# Design review of a nanobody against a RelE/StbE family toxin

The starting design was a 119-residue nanobody (VHH) modelled against a largely helical face of its target, a bacterial addiction module toxin of the RelE/StbE family. All structures and binding effects described here were computed, not measured.

Target sequence: MRKIEHTGQFKRDYKRETKGPHRQTLQSDFVAIVTALAHDQVLADKHHDHSLSGDWKDHRDCHVKPDLVLIYRKPDDNVLQLVRLGSHSELGL

Starting design: QVQLQESGGGLVQAGGSLRLSCAASGISLSDGTIAWYRQTPGKQRERIAIILPDGRISYVDSVKGRFTISRDDAKNTMYLQMNSLIPEDTAVYYCNLYMLYGLLYLNFWGRGTQVTVSS

Computed backbone of the complex, before any changes:
């Protein structure tokens, strides 16, 4: 299992989302995705996991909900870094 | 205090079977992700079987079709059924419980049980 790290901005994003429209299911949806990523398992197709480009080079995007996006990266074989969590609009996507 | 305890290891001839058990106390297995790992001397622990939060079960290729991970929530115990054992399966086997609660990540390990497969 990869060591999980979060950026300071991710921590703020997560706290915001615990009070947002997704608060009722955030814990369960987030656990499923992050656990799969930390164990190098392929995400279900509904999460639309894919690479990003441009300003987000070397990062990946997956959908926790249709308009709740997790931006993450795997900088080496041992780390999962959670970078951002928010709507497409919030994240400028 | 949280404790995971493996049992069922030992010496077995090639082609034989073993069932490993891991009893949990101080925490419920139903709240987390369960896995089995193994380690040979001089190598890192290898995850060989996992039950993911969505119920999907995954195995590494070297054990797929021979090993089965399962759980019994009423007994708060996870299992590894190992069939068609080969000498390369010789290792210390560890049970693992992983939990994510908010941003808190909890990772618990058993002490390990030796499995030795003789030719």
């Amino acid at each position: 299992m990869r060591k999980i790290e979060h950026t300071g901005q991710f921590k703020r994003d997560y706290k915001r989302e615990t009070k947002g429209p997704h608060r009722q299911t955030l814990q369960s949806d987030f656990v499923a995705i992050v656990t799969a990523l930390a164990h190098d398992q392929v995400l279900a197709d509904k999460h639309h996991d894919h690479s990003l480009s441009g300003d987000w080079k070397d990062h990946r995007d997956c959908h926790v909900k249709p308009d709740l996006v997790l931006i993450y990266r795997k900088p080496d074989d041992n780390v999962l870094q959670l970078v951002r969590l928010g709507s497409h609009s919030e994240l400028g996507l | 205090q949280v404790q995971l305890q493996e049992s069922g290891g030992g010496l077995v001839q090639a082609g034989g079977s073993l069932r490993l058990s891991c009893a949990a106390s101080g925490i419920s297995l139903s709240d987390g992700t369960i896995a089995w790992y193994r380690q040979t001397p001089g190598k890192q622990r290898e995850r060989i079987a996992i039950i993911l939060p969505d119920g999907r079960i995954s195995y590494v290729d070297s054990v797929k079709g021979r090993f089965t991970i399962s759980r019994d929530d009423a007994k708060n115990t996870m299992y590894l059924q190992m069939n068609s054992l080969i000498p390369e399966d010789t290792a210390v086997y560890y049970c693992n419980l992983y939990m994510l609660y908010g941003l808190l990540y909890l990772n618990f390990w058993g002490r390990g049980t030796q499995v030795t497969v003789s030719s």

Numbering runs sequentially along each chain and follows no antibody scheme. In the binder's CDR3, Leu100 lay against target Phe30, Val31 and Val34, Leu103 against His6, Lys11, Tyr14 and Phe30, and Tyr105 against Ile4 and His6. The loop's backbone hydrogen-bonded to target Gln27. Binder Arg47, Ile50 and Tyr98 gathered around target His39, while CDR2 reached target Ala32, Thr35, Gln41 and Val42. Each variant was compared with the baseline, the best design up to that point.

1. With Y105R in place, the baseline was predicted to be by far the better binder. Binder Tyr105 had rested on target Ile4 and His6 and hydrogen-bonded to the histidine. The arginine variant could not be placed reliably, so its contacts were unknown. A flexible, charged chain was probably a poor replacement for a ring covering a partly nonpolar patch.

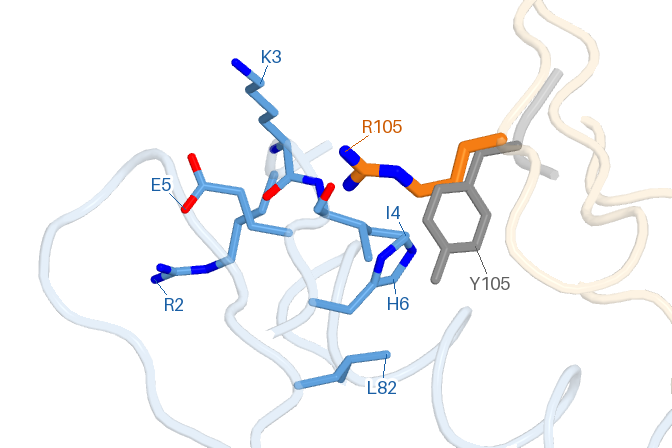
Y105R is laid onto the earlier design's pose near target Ile4 and His6, with the old side chain gray, the new one orange and target residues blue. Throughout, dashed lines are the polar contacts of just the one model drawn; the discussion ignores those that don't recur across predictions.

2. The L103W variant showed greatly reduced predicted binding. Binder Leu103 had sat among target His6, Lys11, Tyr14 and Phe30, and no dependable arrangement of the complex emerged with tryptophan. Although the surroundings were rich in aromatic residues, the fused rings may have been too large for the space.

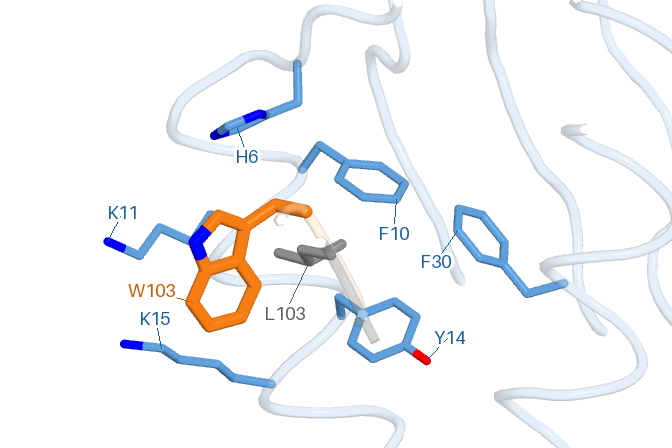
L103W is shown among target His6, Phe10, Lys11, Tyr14 and Phe30.

3. The binder carrying I50V underperformed the baseline in predicted binding. Binder Ile50 had leaned on target His39, and the variant's position on the target was uncertain. Valine is one carbon shorter, which suggested that reaching the histidine ring took the full length of isoleucine.

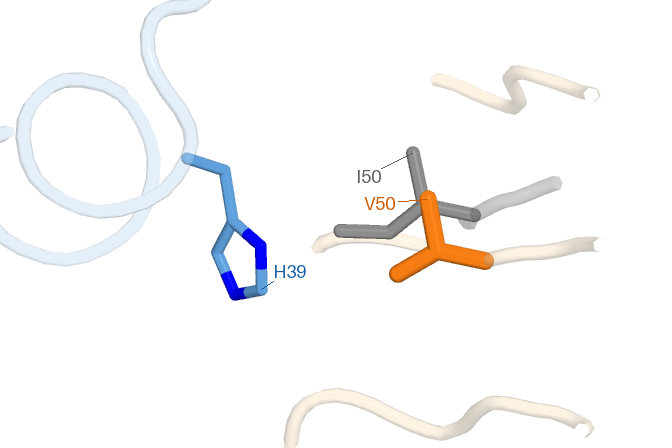
I50V is shown beside target His39.

4. Y101H against the baseline was a tie in computed binding. Binder Tyr101 only grazed target Gln27, and histidine did the same. With so little of the side chain engaged, a smaller, more polar ring apparently had little to gain or lose. Tyrosine stayed, as a tie did not replace the baseline.

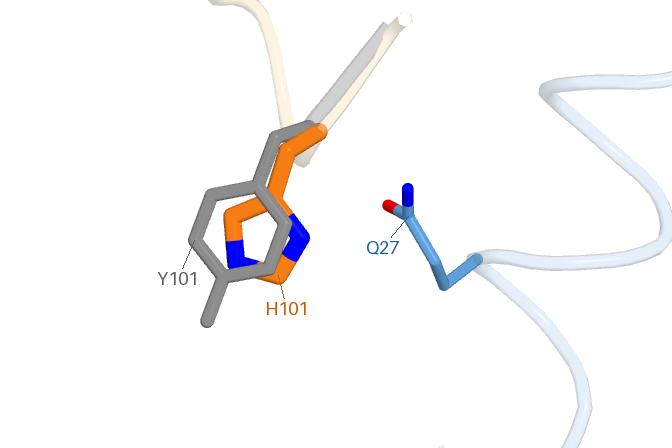
Y101H is shown beside target Gln27.

5. With Y101W, predicted affinity was neither raised nor lowered. Tryptophan made the same marginal contact with target Gln27 as tyrosine had. Its larger surface found no further partner, consistent with a position at the rim of the interface.

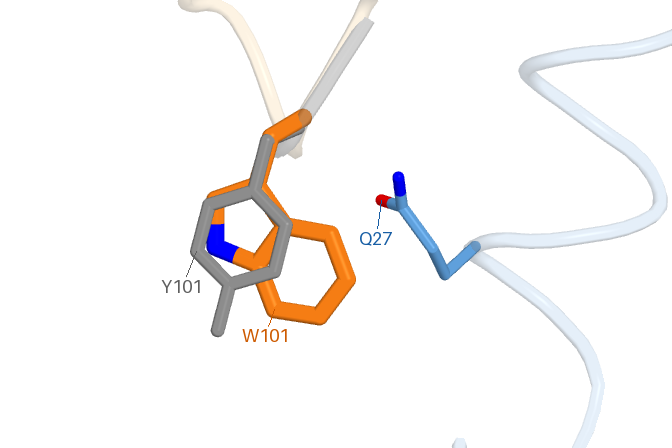
Y101W appears next to target Gln27.

6. Variant P53S was predicted to preserve affinity. Binder Pro53 had nestled against target Ala32 and Thr35, whereas serine only brushed those residues and Val31. Binder Leu52 meanwhile gained contact with target Ala36, which may have offset the looser fit. The rigid proline ring did not appear essential.

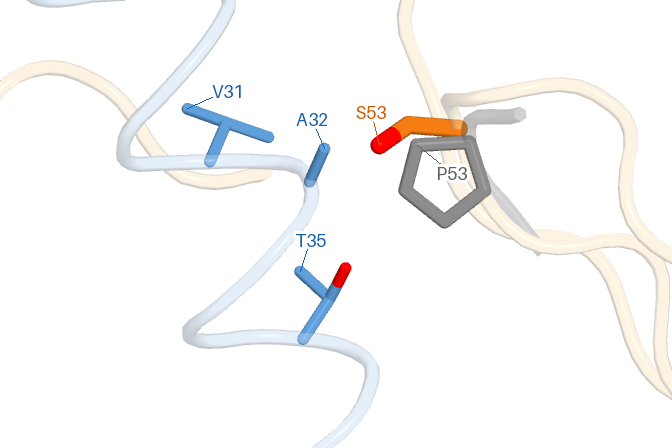
P53S is shown with target Val31, Ala32 and Thr35.

7. Introducing L52T left the baseline much the better binder in the prediction. Binder Leu52 had lain against target Gln41, and the threonine variant gave no trustworthy model of the complex. A short, polar side chain probably could not supply the nonpolar reach of leucine.

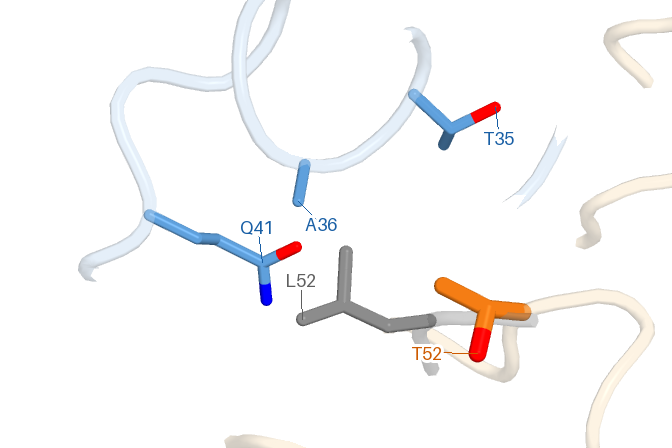
L52T is shown with target Thr35, Ala36 and Gln41.

8. The P53M variant showed essentially unchanged computed binding. Methionine contacted target Val31 and Ala32, where proline had met Ala32 and Thr35, and binder Thr33 lost its own contact with target Thr35. The longer side chain seemed to redistribute contact along the helix without a net benefit.

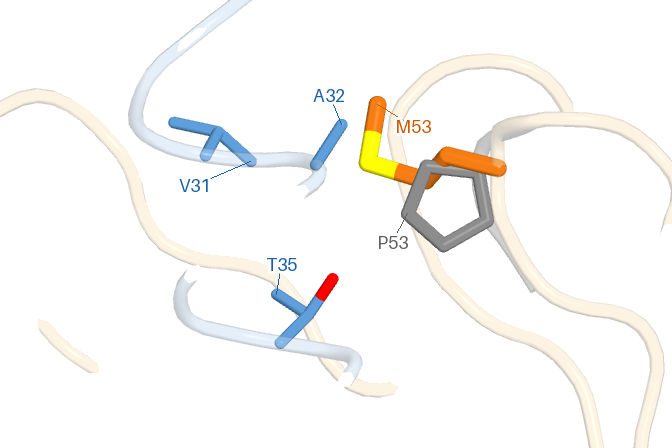
P53M appears alongside target Val31, Ala32 and Thr35.

9. Carrying L103Y, the binder matched the baseline in modelled binding. Tyrosine kept the contacts with target His6, Lys11 and Tyr14 but exchanged Phe30 for Phe10, and binder Leu100 also lost touch with target Phe30. Set beside the tryptophan result, this suggested room for a single ring, though no advantage in having one.

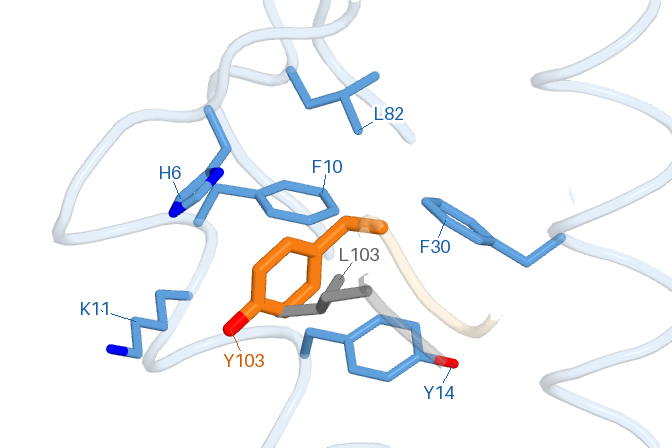
L103Y is shown among target His6, Phe10, Lys11, Tyr14 and Phe30.

10. L100M against the baseline gave a large predicted advantage to the variant. Like leucine, methionine lay on target Phe30, Val31 and Val34 and kept the backbone hydrogen bond to Gln27, so the contacts alone did not explain the gain. Its unbranched, flexible chain may have fitted the hydrophobic helix surface more closely. This variant became the baseline.

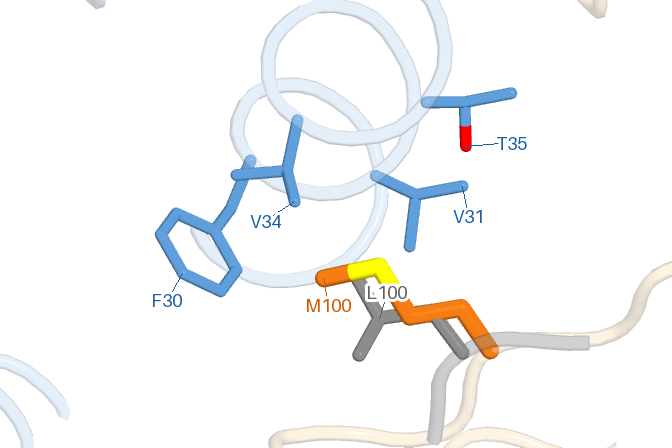
L100M is shown against target Phe30, Val31, Val34 and Thr35.

11. With T33S+L103M, expected affinity fell below that of the new baseline. Binder Thr33 had rested on target Thr35, while serine, lacking the methyl group, only skimmed Thr35 and His39. In this baseline, binder Leu103 contacted target His6, Phe10, Tyr14 and Phe30, and methionine traded Phe30 for Lys11. Either loss of nonpolar contact could have been responsible, and neither substitution was tested alone.

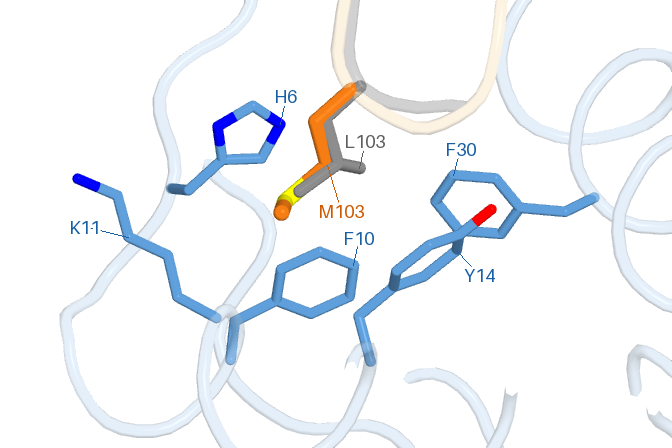
L103M is shown among target His6, Phe10, Lys11, Tyr14 and Phe30.

12. Variant Y101S was computed to be affinity-preserving. Serine, like tyrosine, made only glancing contact with target Gln27. Removing the ring altogether had no evident cost, which strengthened the inference that this side chain contributed little.

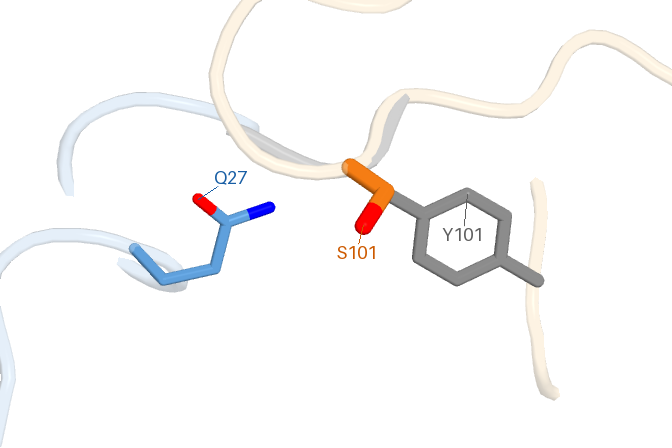
Y101S is shown near target Gln27.

13. With D54T introduced, the baseline was matched in predicted binding. Binder Asp54 had no persistent contact with the target, and threonine came just within reach of target Ala32. Neither the lost negative charge nor the added methyl group appeared to matter much at this edge.

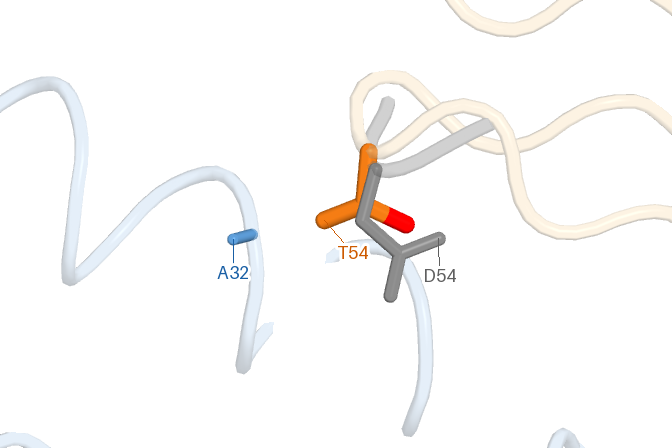
D54T is shown beside target Ala32.

14. The P53G+Y105F variant showed sharply reduced predicted binding. Glycine gave up proline's contacts with target Ala32 and Thr35. Phenylalanine stayed on target Ile4 but lost both the packing and the hydrogen bond that tyrosine had made with His6. A new contact between binder Leu103 and target Lys11 did not make up the difference. The missing hydroxyl, a more mobile CDR2 or both could have explained the drop.

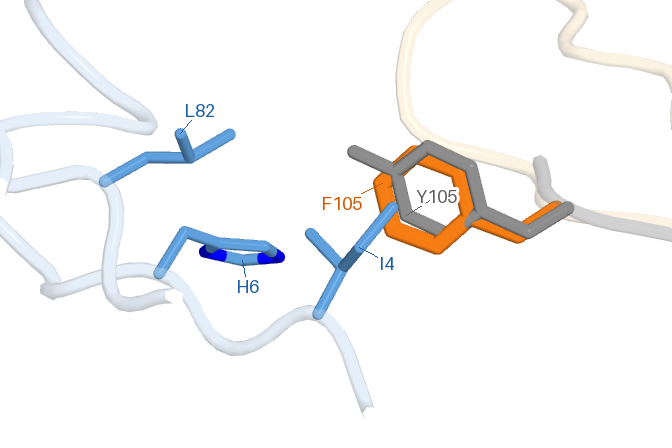
Y105F is shown with target Ile4, His6 and Leu82.

15. The binder bearing S58L equalled the baseline in computed binding. Leucine replaced serine's hydrogen bond to target Gln41 with packing against the same residue. Binder Leu52 shifted from target Gln41 to His39, and binder Arg47 moved its hydrogen bond from the backbone of that histidine to its side chain. Binder Leu103 also gained target Lys11, while binder Thr33 lost target Thr35. These exchanges apparently balanced out, and serine was kept.

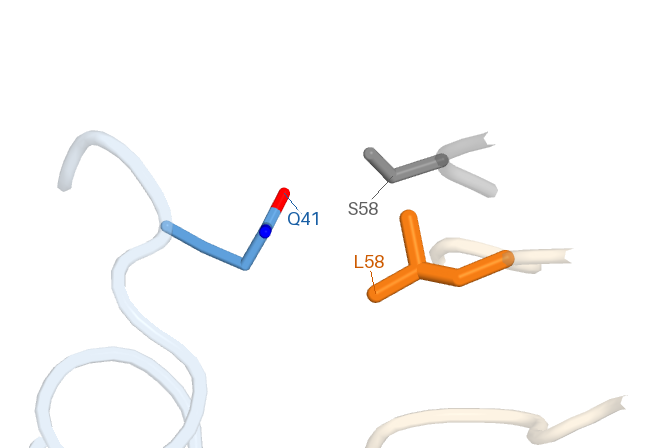
S58L is shown beside target Gln41.

16. L52P against the baseline gave the predicted advantage to the baseline. Where leucine had pressed on target Gln41, proline made only faint contact with Thr35 and Gln41, and neighbouring binder Pro53 came away from target Thr35. As with threonine, a shorter reach was a plausible cause, and consecutive prolines may also have constrained the loop.

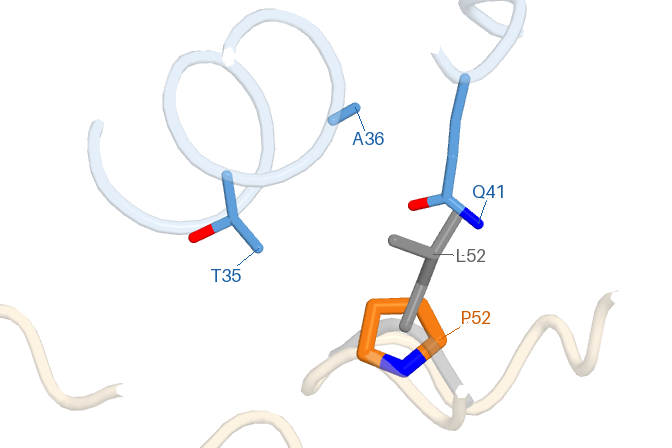
L52P appears with target Thr35, Ala36 and Gln41.

17. With P53N+L106A, predicted affinity was raised. Asparagine lightly touched target Val31, Ala32 and Thr35 in place of proline's firmer contact, and binder position 106 had no lasting contact as either leucine or alanine. Elsewhere, binder Tyr105 left target His6, gaining contact with Met1 and a hydrogen bond to the backbone of Ile4. Binder Tyr101 settled onto target Gln27, while binder Met100 lost its backbone hydrogen bond to that residue. The benefit may have come indirectly from a reseated CDR3, but could not be assigned to either substitution. Both were carried forward.

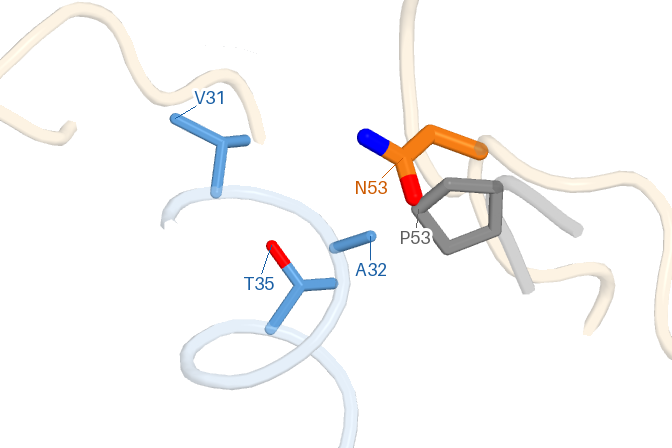
P53N is shown with target Val31, Ala32 and Thr35.

18. Variant Y98F was predicted to enhance affinity. Phenylalanine kept tyrosine's contacts with target Met1, Thr35 and His39 and added Ile4, while binder Leu103 gained target Lys11. The tyrosine hydroxyl had made no hydrogen bond to the target, so removing it may have spared the cost of burying a polar group and let the ring sit closer. The substitution joined the baseline.

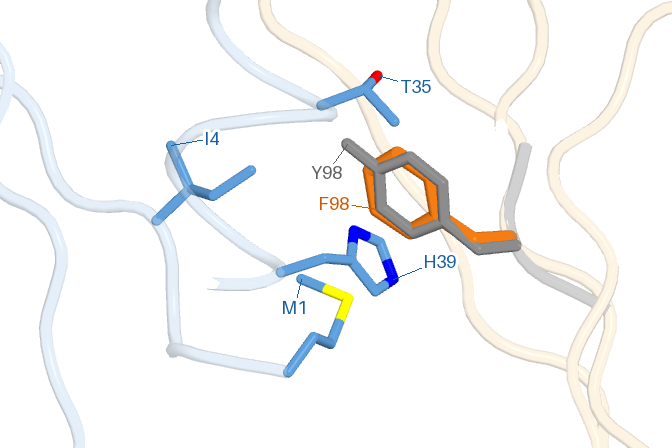
Y98F is shown among target Met1, Ile4, Thr35 and His39.

19. Adding L29I+Y101K produced a binder expected to match the baseline. Neither leucine nor isoleucine at binder position 29 held any sustained contact with the target. Lysine only grazed target Gln27, on which binder Tyr101 had rested, and loosening that contact had no evident net cost. Neither substitution was kept.

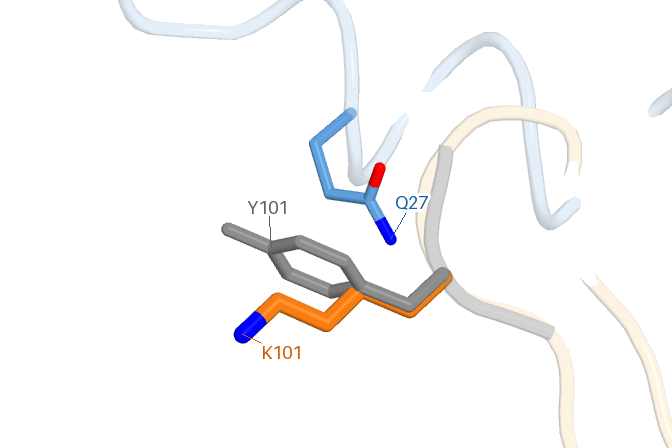
Y101K is shown next to target Gln27.

The best design overall was variant 18, which carried P53N+Y98F+L100M+L106A. It was predicted to bind far better than the starting design, and its interface was modelled with confidence.

Final design: QVQLQESGGGLVQAGGSLRLSCAASGISLSDGTIAWYRQTPGKQRERIAIILNDGRISYVDSVKGRFTISRDDAKNTMYLQMNSLIPEDTAVYYCNLFMMYGLLYANFWGRGTQVTVSS

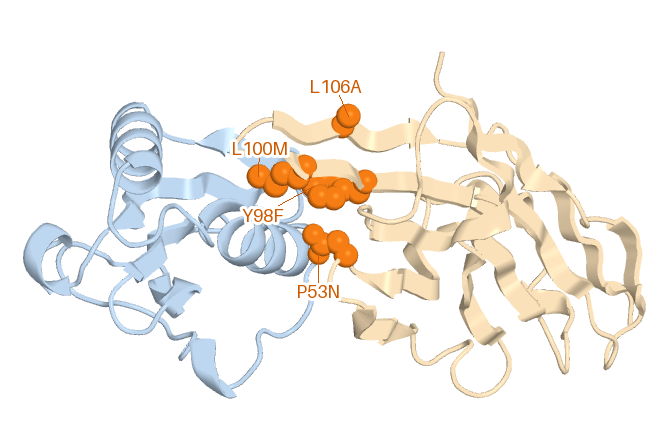
The whole final complex is shown with the target pale blue, the binder pale orange and the side chains that differ from the start as orange spheres.

Taken together, the predictions favored a binder whose CDR3 laid well-fitted nonpolar side chains across the target's helices and N-terminal strand. They preferred phenylalanine at position 98, against target Met1, Ile4, Thr35 and His39, and methionine at 100, which finished against target Ile4, Val31 and Val34. Leucine or tyrosine suited position 103, in the aromatic patch around target Phe10 and Tyr14. Tyrosine suited 105, where it offered both a ring and a hydrogen bond. Outside CDR3, they favored keeping Ile50 on target His39 and Leu52 on target Ala36 and Gln41. Binder Tyr37, Arg47 and Arg56 hydrogen-bonded to the target backbone in the final model, and the Gly102 backbone to target Gln27, but none of these was varied.

Binder position 101 tolerated varied chemistry, 53 accepted serine, methionine or (alongside L106A) asparagine, and 29, 54 and 58 each accepted the one substitution tried. The predictions argued against shorter side chains at 50 and 52, tryptophan at 103 and arginine at 105. They also disfavored T33S+L103M and P53G+Y105F, although the responsible substitution in each pair remained unresolved.